Aspartate is content in water, and a binder that covers it has to make up for the water it displaces. Leucine, methionine and phenylalanine ask instead for a close fit. The site considered here, on a C2 domain-containing protein from Euteleostomi, posed both problems at once, with acidic and oily side chains mingled across a surface made largely of loops.

The target sequence: MTHLDSNNCVTKVALTISCDNLLDMDAFSKSDPMCVLLMNTSGPHWCEIGRTEKIQNCLNPKFSKTLLLDYYFEMVQKLRFEVYDIDSENCSLQDADFLGELECTLGQIVSSRKITRPLVKKDKRPAGKGSITVSFFHSGRCLMQKEHLIYLN

The binder was an antibody Fv, with its heavy chain (HC) and light chain (LC) each numbered sequentially rather than by an antibody scheme.

The starting design: VH: QVQLVQSGAEVKKPGSSVKVSCKASGGTGHIGKLSWVRQAPGQGLEWMGWIDTNRVETNYAQKFQGRVIITADESSNTAYMELNSLKSEDTAVYYCAKSTKLLDSGGRYVPAGALSIWGQGTMVTVSS VL: DIVLTQTPLSLPVSLGDQASISCRSSQSLLDSNGNLYLHWYLQKPGQSPKLLIYKASNRVSGVPDRFSGSGSGTDFTLKISRVEAEDLGVYFCSQSLNSRGTTFGAGTKLELK

Modelled complex:
Amino acid sequence: MTHLDSNNCVTKVALTISCDNLLDMDAFSKSDPMCVLLMNTSGPHWCEIGRTEKIQNCLNPKFSKTLLLDYYFEMVQKLRFEVYDIDSENCSLQDADFLGELECTLGQIVSSRKITRPLVKKDKRPAGKGSITVSFFHSGRCLMQKEHLIYLN
Amino acid sequence: QVQLVQSGAEVKKPGSSVKVSCKASGGTGHIGKLSWVRQAPGQGLEWMGWIDTNRVETNYAQKFQGRVIITADESSNTAYMELNSLKSEDTAVYYCAKSTKLLDSGGRYVPAGALSIWGQGTMVTVSS
Amino acid sequence: DIVLTQTPLSLPVSLGDQASISCRSSQSLLDSNGNLYLHWYLQKPGQSPKLLIYKASNRVSGVPDRFSGSGSGTDFTLKISRVEAEDLGVYFCSQSLNSRGTTFGAGTKLELK
Repeated sequence: MTHLDSNNCVTKVALTISCDNLLDMDAFSKSDPMCVLLMNTSGPHWCEIGRTEKIQNCLNPKFSKTLLLDYYFEMVQKLRFEVYDIDSENCSLQDADFLGELECTLGQIVSSRKITRPLVKKDKRPAGKGSITVSFFHSGRCLMQKEHLIYLN
Repeated sequence: QVQLVQSGAEVKKPGSSVKVSCKASGGTGHIGKLSWVRQAPGQGLEWMGWIDTNRVETNYAQKFQGRVIITADESSNTAYMELNSLKSEDTAVYYCAKSTKLLDSGGRYVPAGALSIWGQGTMVTVSS
Repeated sequence: DIVLTQTPLSLPVSLGDQASISCRSSQSLLDSNGNLYLHWYLQKPGQSPKLLIYKASNRVSGVPDRFSGSGSGTDFTLKISRVEAEDLGVYFCSQSLNSRGTTFGAGTKLELK
């Protein structure tokens, strides 16, 4: 048995990410896409939650790495998915081409199970014809009572 | 191949403004991140600023802050540099330039971090 | 602001000579990922600058192997093993370490004696 904050409800979720028709900023090679997930629960601060793997030379990536987070029913968990063209392990995000982003809430993903949206620039205009699909799965179920958490898996 | 083609030479009076255009042709049809660099006659290269059309962001060299405005029209793949309150010392060739991925020794295209593509330059002469 | 100091400012040579140009940075140009953000350009008379070497030592495709770049942290060198007539012009180093922009060295004019 694991103790968590006594009055919180928590469900662990796994997100899978794919993109279609990503921007190709270079005529001789396709993008090497990678997705960064950030979360904001209050104020202006965004915390990085995780990153997918990079997929070489691909405009329609289906990322195999799932991103895990806790879902709190009472909380608005704002998410930002940023997609970059990253060509090497040592490429900083400053040098990478920004291919677009999606902002939504975790609640929207959970309620819909799967969302598909256009990728947008920082001013919300479409980032080319690119789109992003985010799918929700339970990673495991945490049932939290007011006093104690019991894992049922 | 991406080519950057700039507008023609201009002669301006002190106190006026100039707006130089830079059209990207070939390639994928996106401007992305693009810089402006100038060179006075017989002098070195001076970076003025950049625009990043995907991040929707500009950054200007401190010397030009408040006088330069860099914009882009993505429908025409054209970037613009406007320099206001011209003085005789603004007489220069103005270049647009951008970075592209370059082929490394392993046969992969990687970001160079350097200005690999340059326009032909636009002479702007400021005289009374 | 990062200052780049090039030496010499003028380098007279005979064809076939070895040439060496130095660029010193006021700050380290090494990023946290191990990249050195120092680049070399050649500008021939009446032409736009042309990138020769990026990230200190990487030749752009099509640049002859007589050009080599080296350096670390703050001190960088461009070498030409045997100067040819097409190599004459002004060489600039530049840095692009952070997202704030690019600065250039003052240039080195490679010219015939």

All structures and binding effects described here were inferred by computation, not observed. Each trial was built on, and compared with, the best design so far, called the baseline.

The first trial changed HC Lys101 to Tyr and LC Ser99 to Tyr. The lysine had formed salt bridges with target Asp85 and Asp87 and a hydrogen bond from its backbone to Asp26, while the serine grazed target Gln94. By the model, the variant was far less likely to bind. It could not be placed reliably on the target. Removing a positive charge from among aspartates was a plausible cause, but either bulky ring might also have been hard to accommodate.

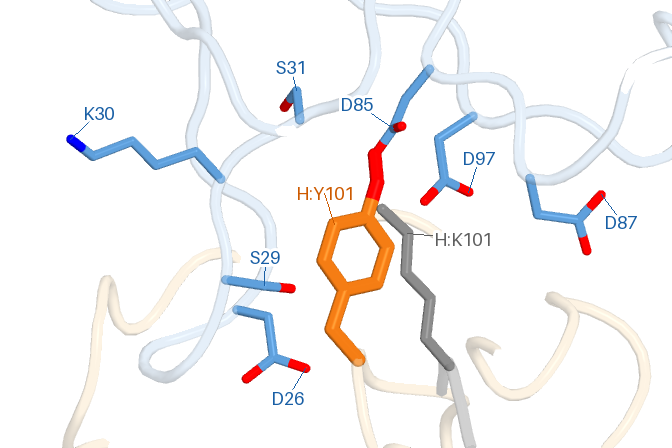
HC Lys101 (gray) to Tyr (orange), with target residues including Asp26, Asp85 and Asp87 in blue. Here and below, any dashes link polar atoms that lie close in one sampled model; a bond that most other predictions lack is treated as absent in the text.

Trial 2 changed HC Gly27, which brushed target Ala27, to Leu. This was predicted to destabilize the complex. The leucine only skimmed target Met25. Nearby, HC His30 gained contacts with target Lys121, Ala127 and Gly128, but HC Thr28 lost its packing against target Asp24, Met25 and Asp26. Glycine permits backbone shapes that leucine resists, so the loop may have been forced to rearrange.

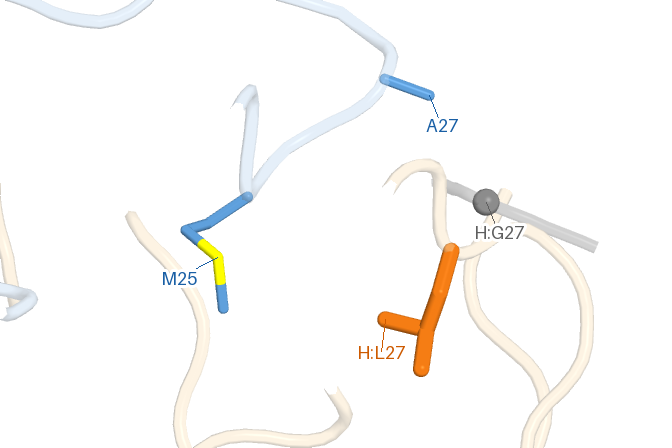
HC Gly27 to Leu, beside target Met25 and Ala27.

Next, LC Tyr37 to Asn replaced a residue that lay against target Asp95 and hydrogen-bonded to it. The modelled likelihood of binding hardly moved, and the baseline stayed. Asparagine made no lasting target contact, and a few contacts elsewhere lapsed, which suggested that the tyrosine's hydrogen bond contributed little overall.

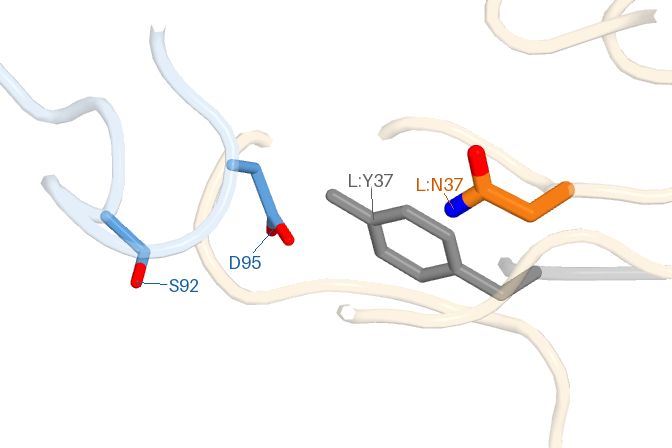
LC Tyr37 to Asn, with target Ser92 and Asp95.

In the same loop, CDR-L1, trial 4 changed LC Asn33 to Ser. The asparagine had rested on target Asn90 and hydrogen-bonded to its backbone. Predicted stability was about the same, and the substitution was not kept. Serine just reached target Ser88, and LC Tyr37 let go of target Asp95, so these light-chain contacts again looked dispensable.

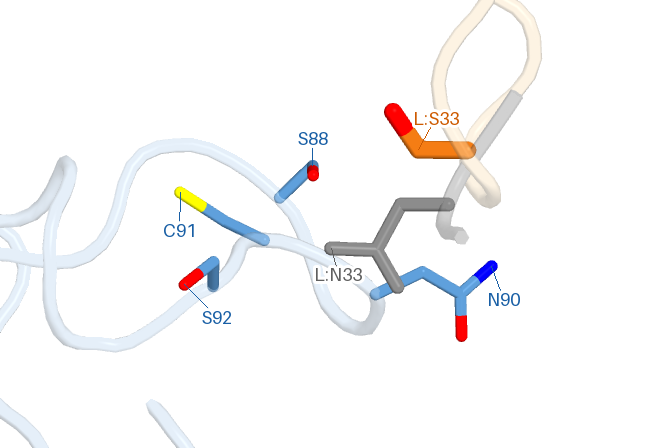
LC Asn33 to Ser, near target Ser88 and Asn90.

Trial 5 paired HC Arg55 to Thr with LC Leu97 to Ile. The arginine, in CDR-H2, had hydrogen-bonded to the backbone of target Leu93 and Ala96 and leaned on Phe98; the leucine had only glancing contact with target Gln94. Together the substitutions were predicted to destabilize the complex severely. Threonine kept the Phe98 contact without the hydrogen bonds, and isoleucine had no steady partner. The lost bonds were the likelier cause, though this trial could not separate the two changes.

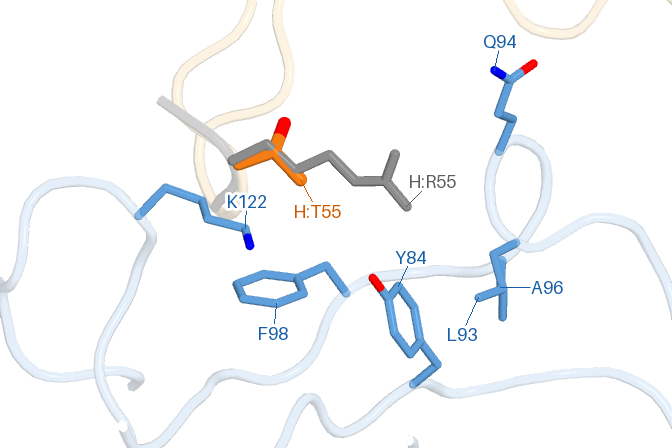
HC Arg55 to Thr, with target Leu93, Ala96 and Phe98.

HC Thr28 to Gly and HC Lys101 to Ser came together in trial 6. The threonine had lain along target Asp24, Met25 and Asp26, hydrogen-bonding to the Asp24 backbone, and the lysine had paired with Asp85 and Asp87. Binding became much less likely in the model. Glycine held no stable contact, serine only brushed Asp26, and HC Pro111 came away from target Asp87. Both variants lacking HC Lys101 had now fared badly, hinting that its charge mattered, although each carried a second substitution.

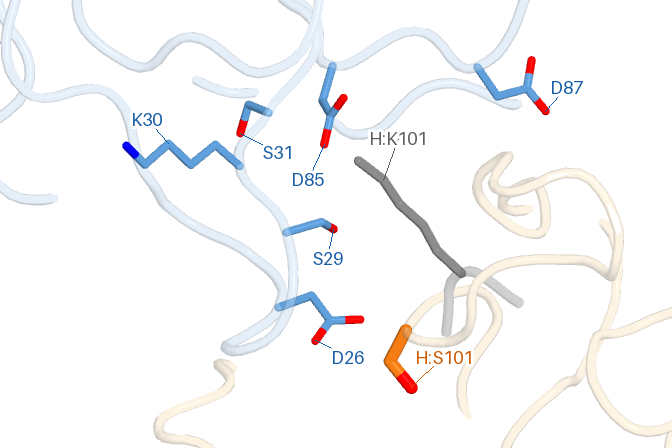
HC Lys101 to Ser, among target Asp26, Asp85 and Asp87.

Trial 7 changed only HC Arg55 to Ile, again replacing the side chain that reached target Leu93, Ala96 and Phe98. The prediction was a strongly destabilized complex. Isoleucine nestled against target Phe98 and Lys122, and HC Arg108 gained a hydrogen bond to target Gln56, but the bonds to the target backbone were gone. As with threonine, packing apparently could not stand in for arginine's reach and hydrogen-bond donors.

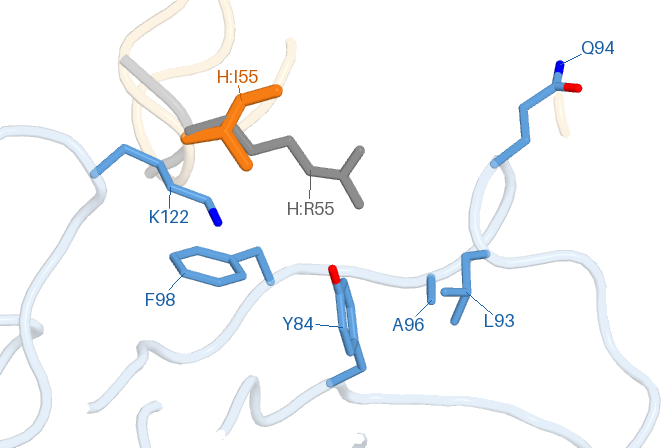
HC Arg55 to Ile, with target Leu93, Ala96, Phe98 and Lys122.

Trial 8, still built on the starting design, combined HC Asn54 to Lys with HC Pro111 to Glu. The asparagine had touched target Phe98 and hydrogen-bonded to its backbone, and the proline had sat against target Asp87. This variant was far less likely to bind, by the model, and no dependable bound arrangement emerged. Glutamate may have been repelled by the aspartates, lysine may have suited its partly oily surroundings poorly, or both.

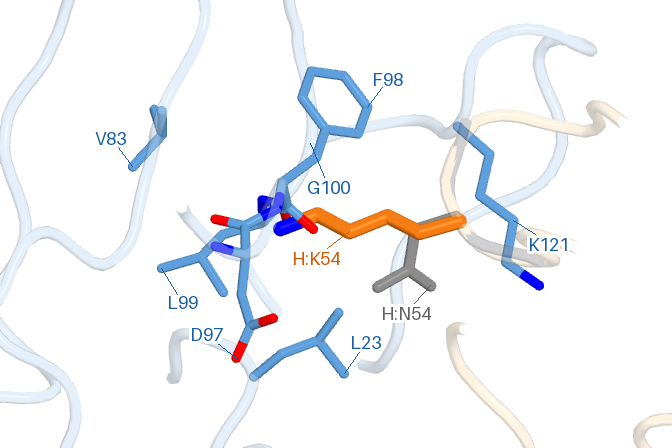
HC Asn54 to Lys, laid onto the baseline's pose, near target Leu23, Phe98, Leu99 and Lys121.

In trial 9, the substitution was HC Gly113 to Arg, at a CDR-H3 position with no consistent target contact. It was predicted to stabilize the complex, and the variant became the baseline. Arginine lay against target Asp95 and formed a salt bridge with it. HC Lys33 also paired with target Asp97, and LC Ser99 hydrogen-bonded to target Asp95, while LC Asn33 and Tyr37 lost their hydrogen bonds. Better charge pairing probably outweighed the loss of contacts that had already seemed expendable.

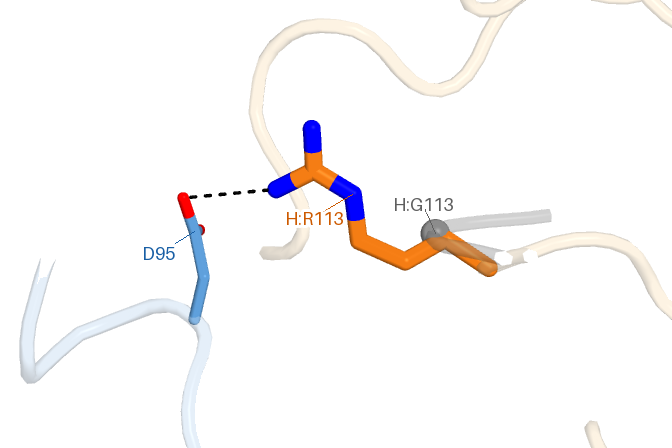
HC Gly113 to Arg, beside target Asp95.

With HC Arg113 in place, trial 10 changed LC Ser99, now touching and hydrogen-bonded to target Asp95, to Asn. The model found binding about as likely as before, so serine stayed. Asparagine made only faint contact with Asp95. Perhaps the hydrogen bond mattered little because that aspartate already had an arginine partner.

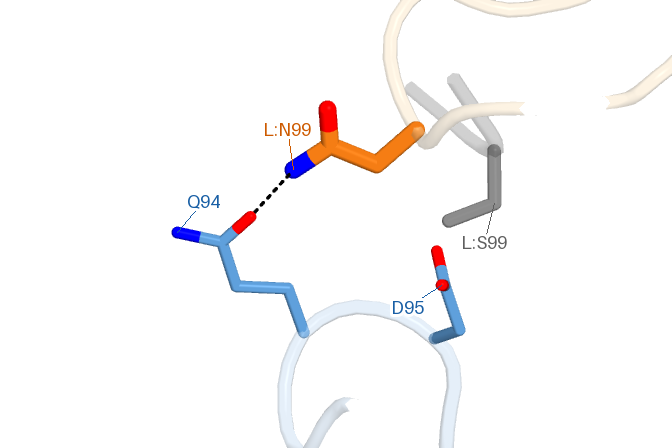
LC Ser99 to Asn, with target Gln94 and Asp95.

Trial 11 joined HC Tyr109 to Met with LC Ser99 to Thr. The tyrosine had covered target Phe28 and Ser29, and the serine had bonded to target Asp95. The pair left predicted stability essentially unchanged and was not carried forward. Methionine covered the same residues, while threonine touched Asp95 without a hydrogen bond. A flexible nonpolar side chain seemed able to do the ring's job.

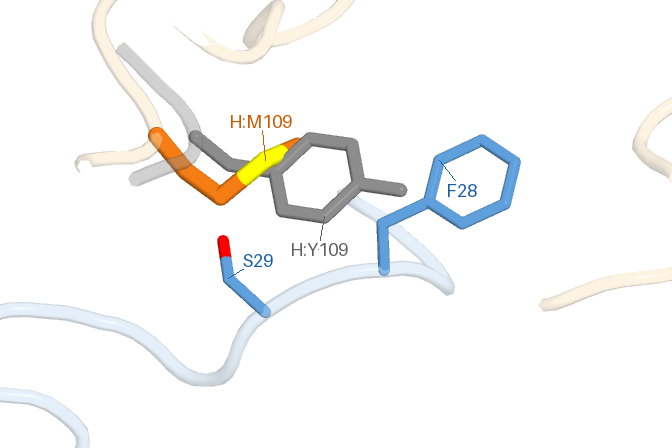
HC Tyr109 to Met, with target Phe28 and Ser29.

Trial 12 changed HC Asn54 to Phe and HC Pro111 to Arg, replacing residues that met target Phe98 and Asp87, respectively. By the model, this design was more likely to bind, and it became the baseline. Phenylalanine settled among target Leu23, Met25, Phe98, Leu99, Lys121 and Ala127, with a hydrogen bond between its backbone and that of Lys122. Arginine formed salt bridges with target Asp85, Asp87 and Asp97 and hydrogen-bonded to the Asp85 backbone. A ring in an oily pocket and a positive charge among acids both made chemical sense, but neither could be credited alone.

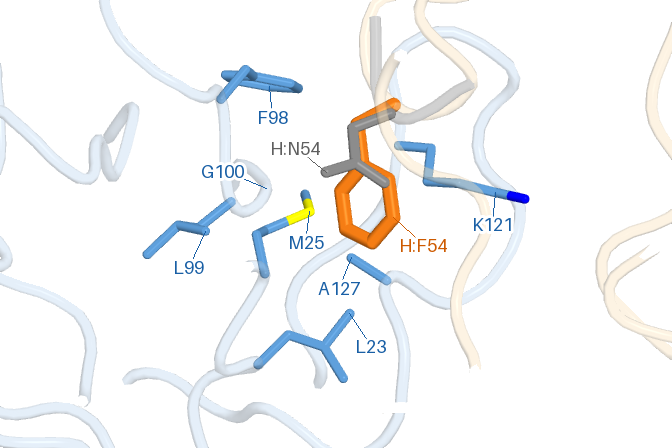
HC Asn54 to Phe, among target Leu23, Met25, Phe98, Leu99, Lys121 and Ala127.

HC His30 to Tyr followed, at a CDR-H1 position resting on target Leu23. Its computed effect on stability was roughly neutral, and histidine was retained. Tyrosine met the same leucine, so the larger ring apparently added little. Elsewhere, HC Arg111 gained packing against target Asp85 as HC Arg113 lost its packing against target Asp95.

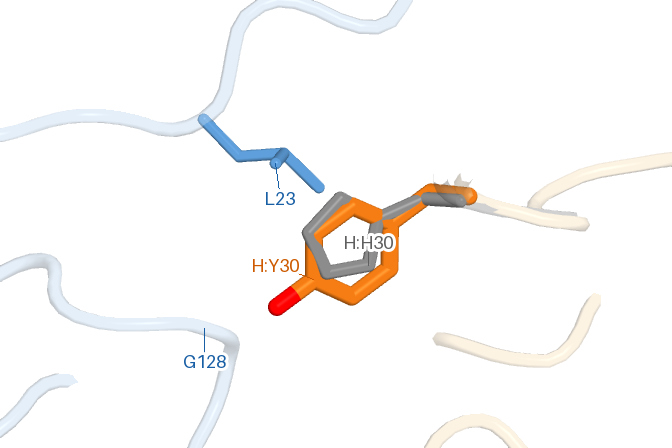
HC His30 to Tyr, with target Leu23 and Gly128.

Trial 14 changed HC Arg111, the partner of target Asp85, Asp87 and Asp97, to Thr. The variant was about equally likely to bind, by the model, and the baseline kept its arginine. Threonine gave up the salt bridges but hydrogen-bonded to Asp87 through both its backbone and its side chain. Those bonds may have compensated, or HC Phe54 may have supplied much of the earlier gain. Either way, a positive charge here appeared optional.

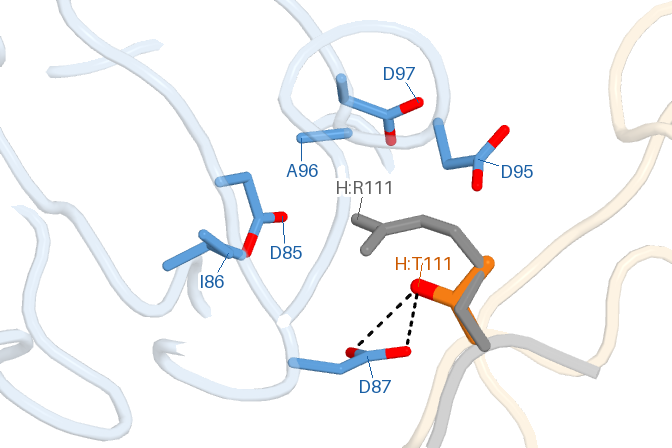
HC Arg111 to Thr, near target Asp85, Asp87 and Asp97.

The best design overall was the one from trial 12, carrying HC Asn54 to Phe, HC Pro111 to Arg and HC Gly113 to Arg. By the model, it was far more likely to bind than the starting design, and its interface was predicted with confidence.

The final design: VH: QVQLVQSGAEVKKPGSSVKVSCKASGGTGHIGKLSWVRQAPGQGLEWMGWIDTFRVETNYAQKFQGRVIITADESSNTAYMELNSLKSEDTAVYYCAKSTKLLDSGGRYVRARALSIWGQGTMVTVSS VL: DIVLTQTPLSLPVSLGDQASISCRSSQSLLDSNGNLYLHWYLQKPGQSPKLLIYKASNRVSGVPDRFSGSGSGTDFTLKISRVEAEDLGVYFCSQSLNSRGTTFGAGTKLELK

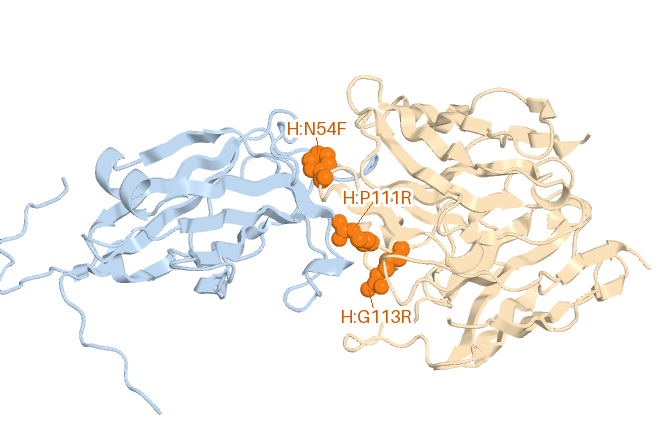
The final complex, with the target in pale blue, the binder in pale orange and side chains that differ from the start as orange spheres.

For this target, the predictions favored an interface carried mainly by the heavy chain. They favored arginine at HC 55 to reach the target backbone, arginine at HC 113 to pair with target Asp95 and, judging from paired substitutions, lysine at HC 101 among the aspartates and phenylalanine at HC 54 in the oily pocket. HC 111 accepted arginine or threonine, HC 109 accepted tyrosine or methionine, and HC 30 and LC 33, 37 and 99 tolerated some change.

The predictions argued against shorter side chains at HC 55 and against leucine in place of HC Gly27. Less certainly, they warned against removing the charge at HC 101, putting lysine at HC 54, or bringing an acid to HC 111, where the target already had acids of its own.